Designing a small helical binder for an enamine/imine deaminase

How does a protein grip a surface where a small nonpolar patch lies among acidic side chains, with arginines close by? It has to cover the patch while giving the surrounding charges partners that compete with water. That is the problem at this site on an enamine/imine deaminase from Alphaproteobacteria.

The target sequence: MLKIVNKGARSDLPFSPAIVAGDMVFVSGQASVGREDGHIINGTFEEEMRRSIENMEAILLAEGLTLDHVINVRCYLARSEDVAEHNRIYAEYFSEPRPTRTTITGVLGTMLKYELDCVAYAPQRRQEAKRD

The starting binder, 69 residues long: QEEKMVEVLRKLLREKRKLAREGDPNIEEKFKKFYKKTVSSSGISDDTEERLAKLIVRRFKRYIKRRRQ

Predicted starting complex, target first:
Amino acid sequence: MLKIVNKGARSDLPFSPAIVAGDMVFVSGQASVGREDGHIINGTFEEEMRRSIENMEAILLAEGLTLDHVINVRCYLARSEDVAEHNRIYAEYFSEPRPTRTTITGVLGTMLKYELDCVAYAPQRRQEAKRD
Amino acid sequence: QEEKMVEVLRKLLREKRKLAREGDPNIEEKFKKFYKKTVSSSGISDDTEERLAKLIVRRFKRYIKRRRQ
């Protein structure tokens, strides 16, 4: 059973912020944007990375999940020079046991420094869905 | 209440990460103060705070359990 999640940052683009499919939650790419207006908020790599991860986290929180439910992450970096900083910051958000991960650099054009998506696994959602 | 809960959770997680990054020996006390201030000013209900606490336990396990003891 699919549930369309519309609680991410505002966007007129053709995608769902997330989809719940049984115990799994698929979250679309999240970037450094304002939650209320969906506009890009440029900054340092660190600022954009943290905002992107925290935007993804907000979608999960609205579905009763945390980053601890994440089992797969794809990370997109504009520059390969940012990989070391990415790994240092990433460890603040994803502790052991860490999700599976792919990191791709040299993407995103010129407007964004970082973007990521994820899949989360939520067996507790079935237990909560059975409440009266 | 849901939007308020999410915003409170975002603030709490951001602060917890900041405190951990700083390595402050008083992390537990500082986080407890921040938690009380953030929740009290948020307008969330007692029922909403209970839901928030369940999520926080999974993410802030060490700090939250010490606060509740």

Every structure and binding effect here is computed, not measured. The binder's first helix lies across the target's Ala58, Leu61 and Ala62, while its third helix meets the target from Gly64 to Asp68. Each step makes a few swaps in the best design so far, the baseline.

1. Do E3M and R59Q tend to improve or spoil binding? The binder's Glu3 has no lasting contact, while its Arg59 touches target Thr66, salt-bridges to Asp68 and hydrogen-bonds to the Tyr93 backbone. The prediction is neither, so the baseline stays. Gln59 hydrogen-bonds to target Thr66 and Asp68, and binder Arg62 takes over the salt bridge, which may compensate. Met3 finds no partner.

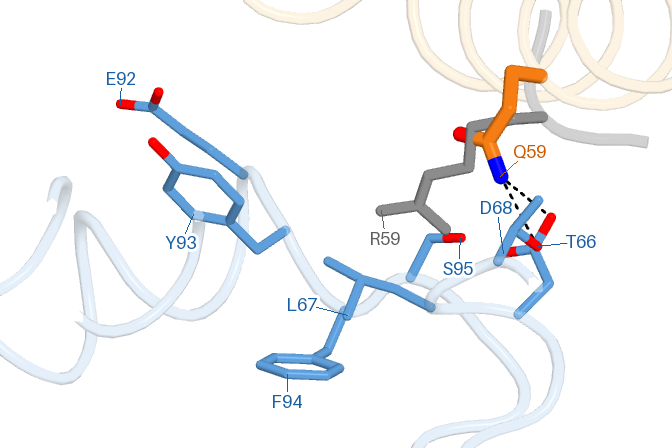
R59Q near target Thr66, Asp68 and Tyr93, with the old side chain gray, the new one orange and the target blue. Here and below, any dashes link polar atoms that lie close in one sampled model; some don't hold up in repeat predictions, and the text doesn't count them.

2. The binder's Val6 sits on the nonpolar patch, and its Arg10 meets target Arg35, Asn55 and Ala58. Do V6Y and R10F, together with R59Q, hurt binding? Yes, predicted binding suffers, and the swaps are dropped. No reliable arrangement of the complex emerges, so crowding by the rings is only a guess.

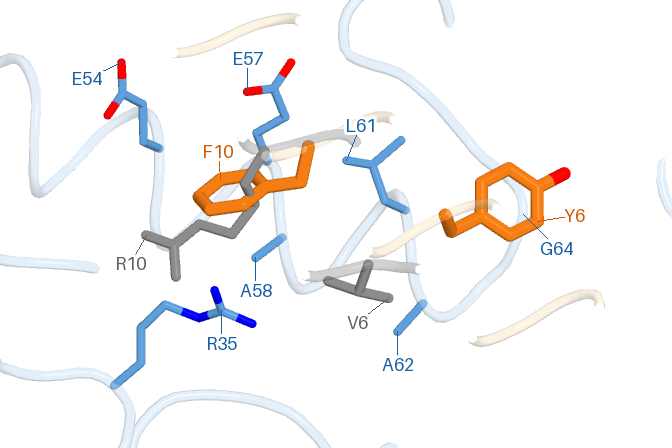
V6Y and R10F beside target Arg35, Ala58, Leu61 and Ala62.

3. Does the binder lose or gain affinity with E7H and L55R? Its Glu7 grazes target Arg35, and its Leu55 rests on target Gly64. Neither gain nor loss is predicted, and the baseline stands. His7 is unengaged, while Arg55 keeps the Gly64 contact and hydrogen-bonds to the target backbone at Leu61 and Leu65. Such bonds may merely replace bonds to water.

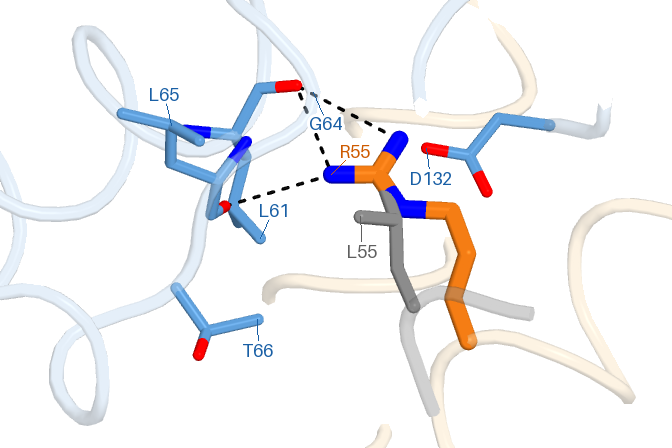
L55R beside target Leu61, Gly64 and Leu65.

4. The binder's Arg14 and Arg21 form salt bridges with target Glu54 and Glu92, respectively. Gain, loss or no change from R14Y and R21Q? A large predicted loss, so both arginines stay. The variant cannot be placed with confidence. Removing both charges opposite an acidic surface may be responsible, but neither swap is tested alone.

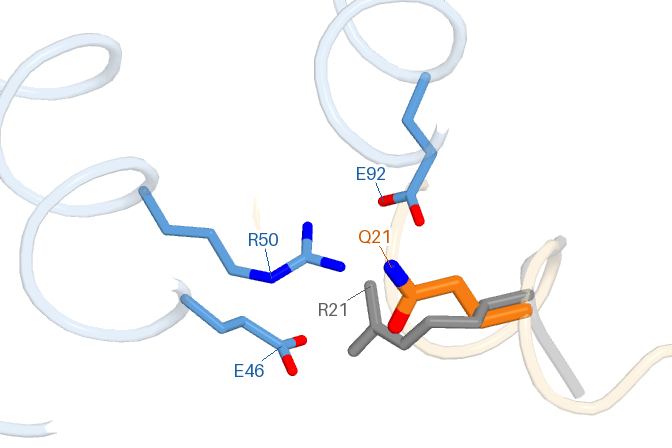
R21Q, laid onto the earlier design's pose, near target Arg50 and Glu92.

5. Is binding improved or spoiled by E2T and R10Q? The binder's Glu2 skims target Lys7 and Ala62, and its Arg10 presses against target Arg35, another positive charge. Predicted binding improves greatly, and this becomes the baseline. Thr2 settles on target Ala62. Gln10 hydrogen-bonds to target Arg35, Glu57 and the Glu54 backbone while lying against Ala58 and Leu61, although binder Leu13 loosens. Trading repulsion for an amide that both donates and accepts hydrogen bonds plausibly helps, but Thr2 may share the credit.

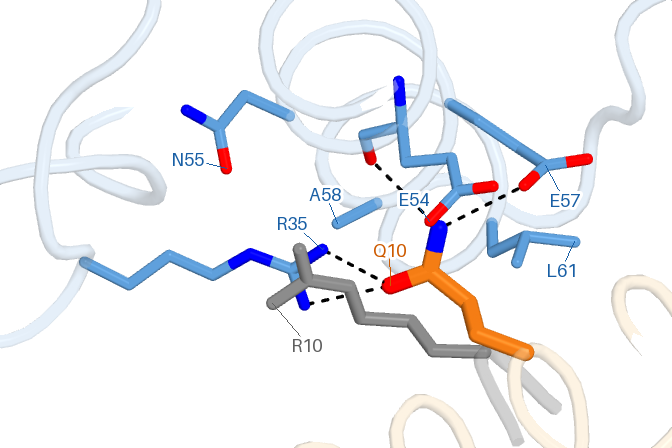
R10Q among target Arg35, Glu54, Glu57, Ala58 and Leu61.

6. The binder's Leu9 leans on target Leu61, its Leu13 brushes Glu57 and Leu61, and its Arg14 pairs with Glu54. Do L9N, L13I and R14P hurt? Yes, badly in the prediction, and they are discarded. There is no dependable structure to inspect, but proline lacks the backbone hydrogen a helix needs and may disrupt the first helix.

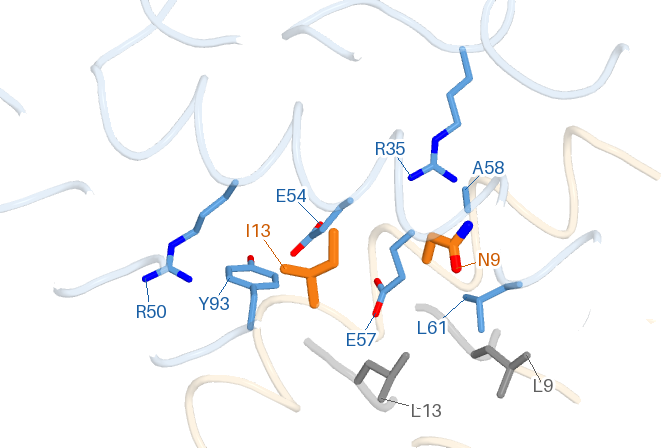
L9N and L13I, laid onto the earlier design's pose, near target Glu57 and Leu61.

7. Does affinity fall or rise with L9G and Y63K? The binder's Leu9 contacts target Leu61, while its Tyr63, in the third helix, has no steady partner. Predicted affinity rises, and both swaps enter the baseline. Lys63 salt-bridges to target Asp68 and hydrogen-bonds to Ser95. Gly9 hardly reaches target Leu61, but binder Leu13 settles back onto that residue and Glu57. Either the new charge pair or the repacking could explain the gain.

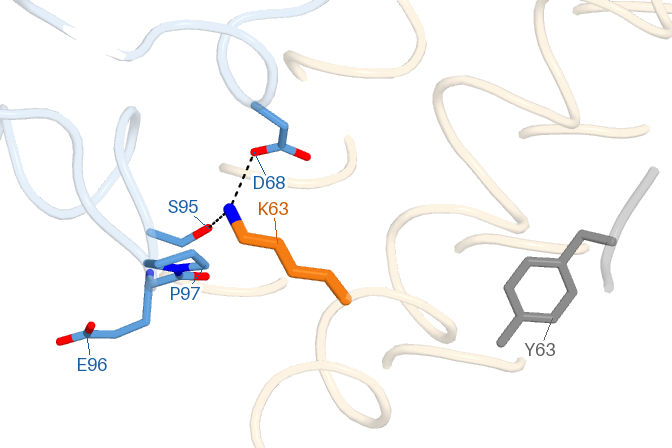
Y63K near target Asp68 and Ser95, with the old binder laid onto the new pose.

8. Binder Leu55 now lies against target Gly64 and Thr66, and binder Lys63 holds Asp68 and Ser95. Gain, loss or no change from L55Y and K63L? A computed loss, so neither is kept. The binder shifts, with Tyr55 meeting target Gly64 and His69 and Leu63 disengaged. The bulkier ring, the missing salt bridge or both may be at fault.

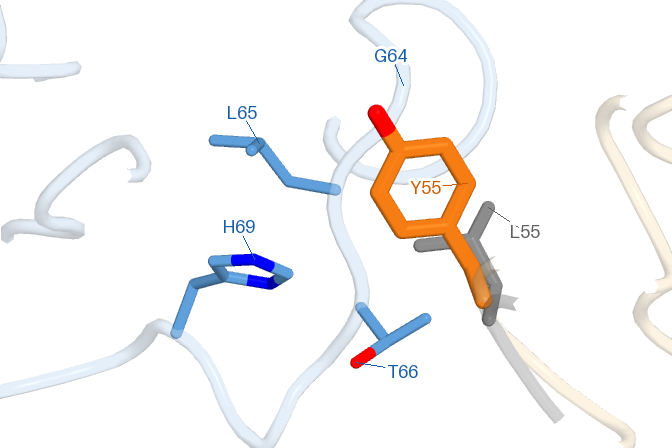
L55Y beside target Gly64, Thr66 and His69.

9. Near the binder's end, Arg62 has no lasting contact and Arg67 only grazes target Glu96. Do R62A and R67A improve or spoil binding? They seem to do neither in the model, and the baseline is unchanged. Neither alanine engages the target, and the arginines probably contribute little at the interface.

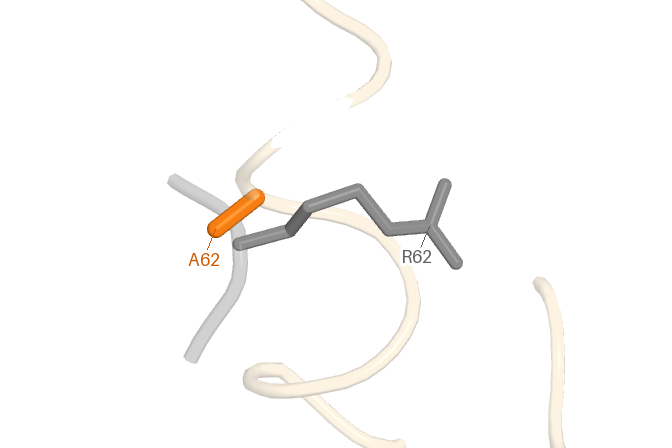
R62A, with no target residue close enough to draw.

10. Is binding hurt by L13K, R14Q and R59F? Binder Leu13 covers target Glu57 and Leu61, while binder Arg14 and Arg59 pair with target Glu54 and Asp68. Yes, predicted binding falls sharply, and the baseline stays. In a shifted pose, Lys13 meets target Glu57 and Thr66, Gln14 hydrogen-bonds to Glu54, and Phe59 scarcely reaches Asp68. Binder Gln10 also leaves target Ala58 and Leu61. Uncovering the patch while giving up salt bridges is a likely cause.

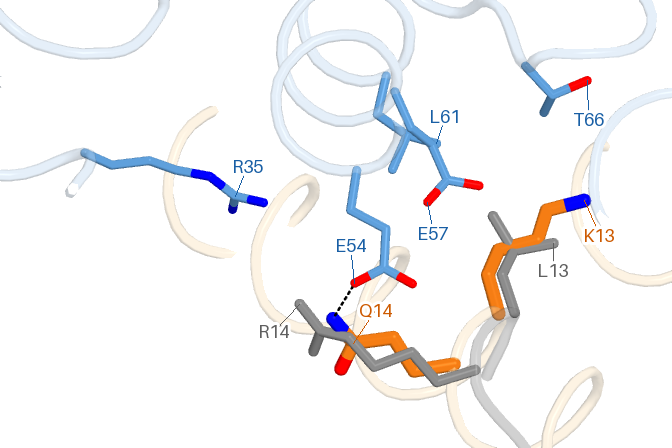
L13K and R14Q near target Glu54, Glu57, Leu61 and Thr66.

11. Binder Gln10 links target Arg35, Glu54 and Glu57 while touching the patch, and binder Arg67 skims target Glu96. Does the Q10Y and R67H variant lose or gain affinity? It is predicted to lose a great deal and is set aside. Tyr10 engages only target Glu54, which loses its salt bridge to binder Arg14, and His67 has no partner. Since position 67 tolerates alanine, a poorly fitting ring at 10 is the likelier cause.

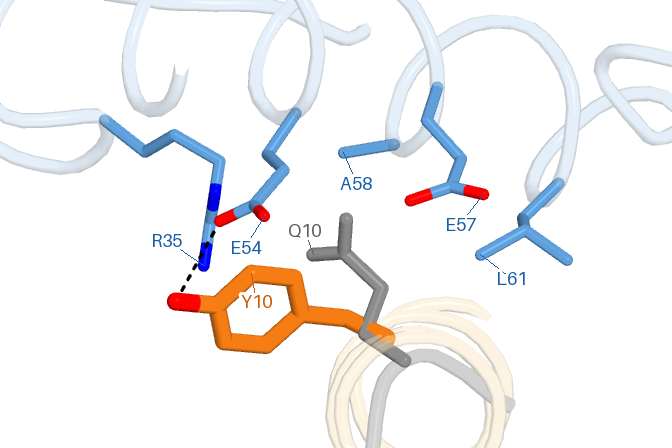
Q10Y among target Arg35, Glu54, Glu57 and Leu61.

12. Gain, loss or no change from Q10L and K63Y, which replace that same glutamine and the lysine paired with target Asp68? No change is predicted, so the baseline holds. Leu10 nestles against target Glu57, Ala58 and Leu61, Tyr63 is unengaged, and binder Glu7 gains a salt bridge to target Arg35. Nonpolar packing and the new bridge may offset the lost polar contacts.

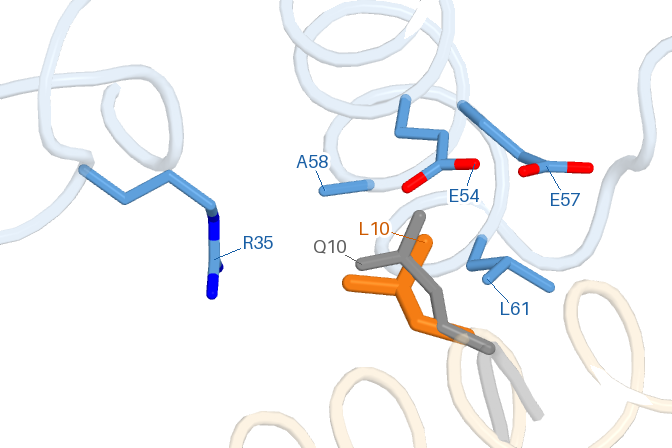
Q10L beside target Glu57, Ala58 and Leu61.

13. Do R21K, Y35F and R51Q tend to improve or spoil binding? Binder Arg21 pairs with target Glu92 near the positive Arg50, while binder Tyr35, in the second helix, and Arg51, in the third, make no steady contact. Predicted binding improves, and all three join the baseline. Lys21 keeps the same partners, Phe35 stays off the target, and Gln51 just brushes target Gly64. The contacts do not explain this gain.

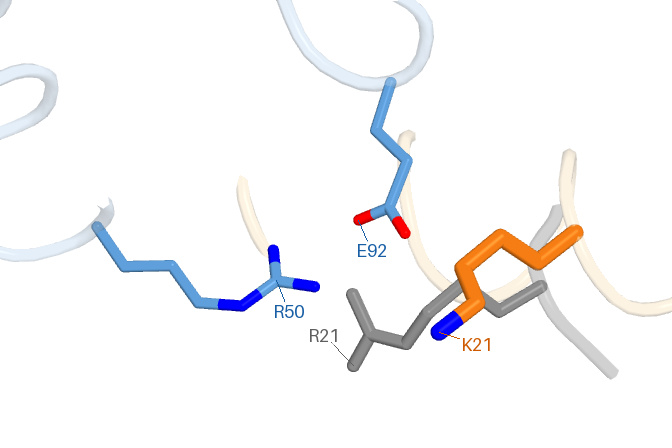
R21K beside target Arg50 and Glu92.

14. The binder's Ser40, in the second helix, and Glu49 and Val57, in the third, have no lasting hold on the target. Do S40G, E49K and V57L hurt? No, modelled binding is essentially unchanged, and the baseline stays. The new residues are equally unengaged, which may be why. Elsewhere, binder Arg59 lets go of target Asp68 and binder Leu55 picks up target Leu65.

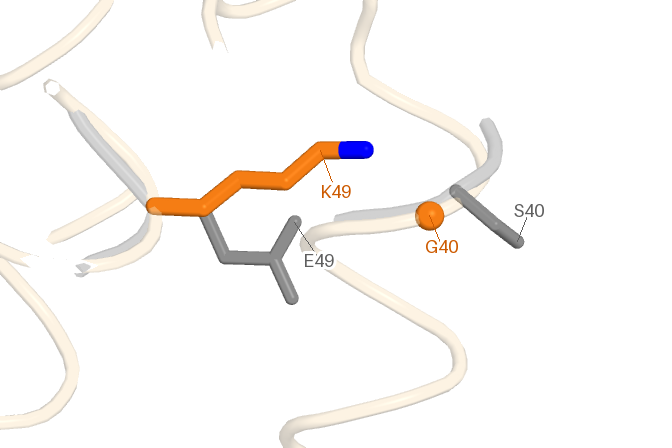
S40G and E49K, with no target residue close enough to draw.

15. Is affinity lost or gained with E50Q and F60T, where the binder's Glu50 and Phe60, both in the third helix, lack steady target partners? Neither, by the prediction, and the swaps are not kept. Binder Leu55 adds a contact with target Leu65, but the new side chains stay out of the interface, probably explaining their small effect.

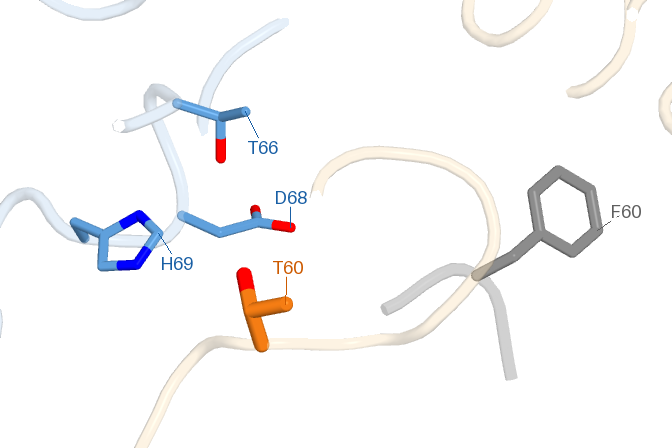
F60T near target Thr66, Asp68 and His69, with the old binder laid onto the new pose.

16. Binder Thr2 rests on target Ala62, binder Leu55 on Gly64 and Thr66, and binder Arg62 is free. Gain, loss or no change from T2A, L55Y and R62F? A large computed loss, and the baseline remains. Ala2 loses the contact, Tyr55 only skims the leucine's former partners, and Phe62 adds none. Weaker packing from both helices may be the reason. L55Y has now appeared in two losses, though never alone.

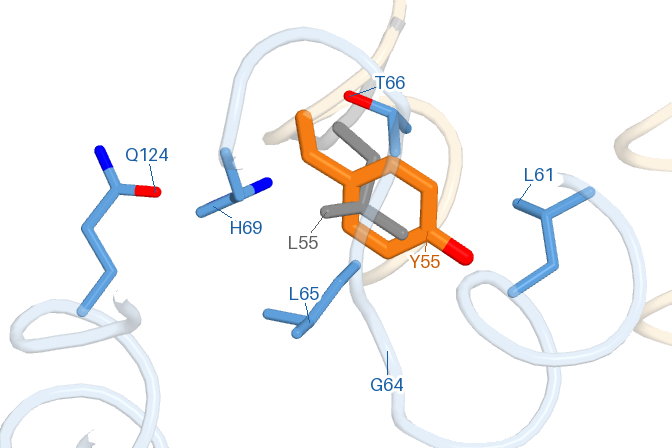
L55Y near target Gly64, Leu65 and Thr66.

17. Do Q10E, R62Y and K63L improve or spoil binding? Binder Gln10 hydrogen-bonds to target Arg35, Glu57 and the Glu54 backbone; binder Arg62 is unpaired, and Lys63 holds target Asp68. They are predicted to spoil it and are dropped. Glu10 salt-bridges to target Arg35 but loses the glutamine's other contacts, while Tyr62 and Leu63 engage nothing. The target's nearby glutamates may repel the new acid, and losing the lysine may add to the cost.

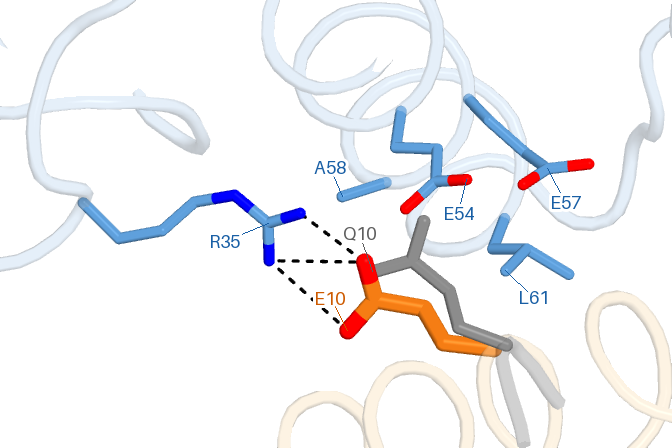
Q10E among target Arg35, Glu54 and Glu57.

18. Neither Thr48 nor Arg62, in the binder's third helix, keeps contact with the target. Do T48M and R62A hurt binding? No, it is predicted to be much the same, and the baseline stands. Binder Leu55 again reaches target Leu65, but neither new residue finds a partner, suggesting that these positions matter little to this interface.

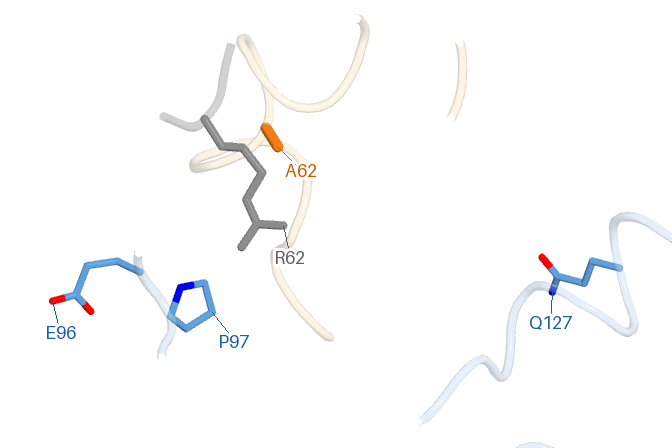
R62A with target Glu96, Pro97 and Gln127.

19. Binder Arg14 pairs with target Glu54 but lies near target Arg35, and binder Arg66 has no steady partner. Does affinity fall or rise with R14G and R66I? Neither is predicted, so the baseline is kept. Gly14 and Ile66 make no lasting contact, and binder Arg59 loses its bridge to target Asp68. Perhaps repulsion from Arg35 cancels much of Arg14's attraction, a caution against blaming earlier losses on that salt bridge alone.

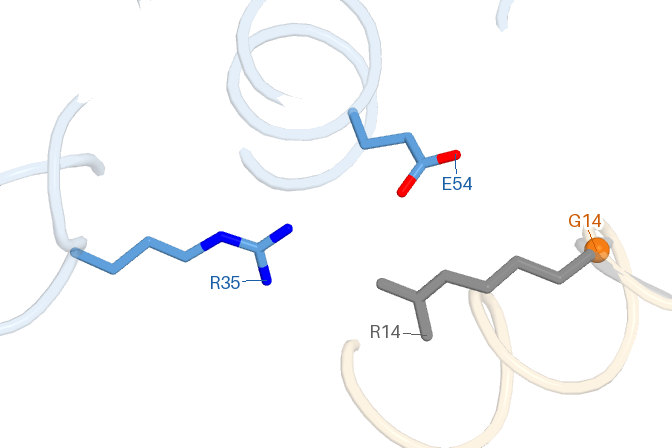
R14G beside target Arg35 and Glu54.

The best design is the baseline from step 13. It carries E2T, L9G, R10Q, R21K, Y35F, R51Q and Y63K, and is predicted to bind far better than the start, with a confidently modelled interface.

Its sequence: QTEKMVEVGQKLLREKRKLAKEGDPNIEEKFKKFFKKTVSSSGISDDTEEQLAKLIVRRFKRKIKRRRQ

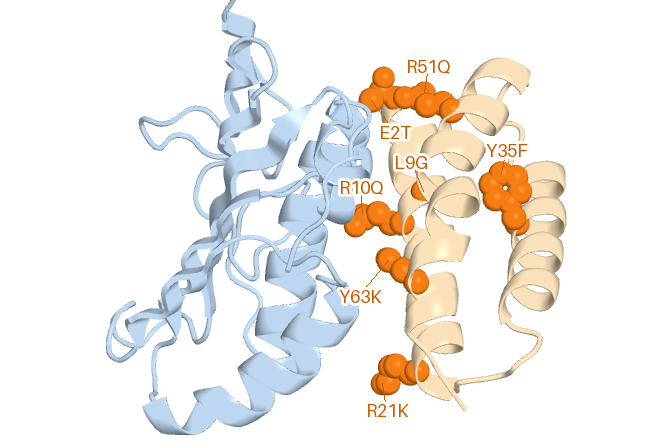
The final complex, with the target pale blue, the binder pale orange and side chains that differ from the start as orange spheres.

So what does this target want? The predictions favor modestly sized side chains over its Ala58, Leu61 and Ala62, supplied by the binder's Thr2, Val6, Gln10 and Leu13. Binder position 10 faces both positive and negative charges, and a neutral, nonaromatic residue appears to suit it: glutamine offers hydrogen bonds and packing, while leucine holds level in the one combination tried.

Around the patch, the predictions favor positive residues facing target acids: binder Arg17 at Glu54 and Glu57, Lys21 at Glu92, and Arg59 and Lys63 at Asp68. Arg17 is never swapped, so its role rests on contacts alone, and the bridges from binder positions 14, 59 and 63 can each disappear without a net predicted cost in some variants. Binder Leu55 covers the target loop at Gly64 and Thr66, where arginine is also tolerated.

The predictions argue against aromatic rings at binder positions 6, 10 and 55, a charge of either sign at 10, lysine at 13, proline within the first helix, and removing the positive charges at 14 and 21 together. Each of these warnings comes from swaps made in combination, so it is firmest for the combination tested.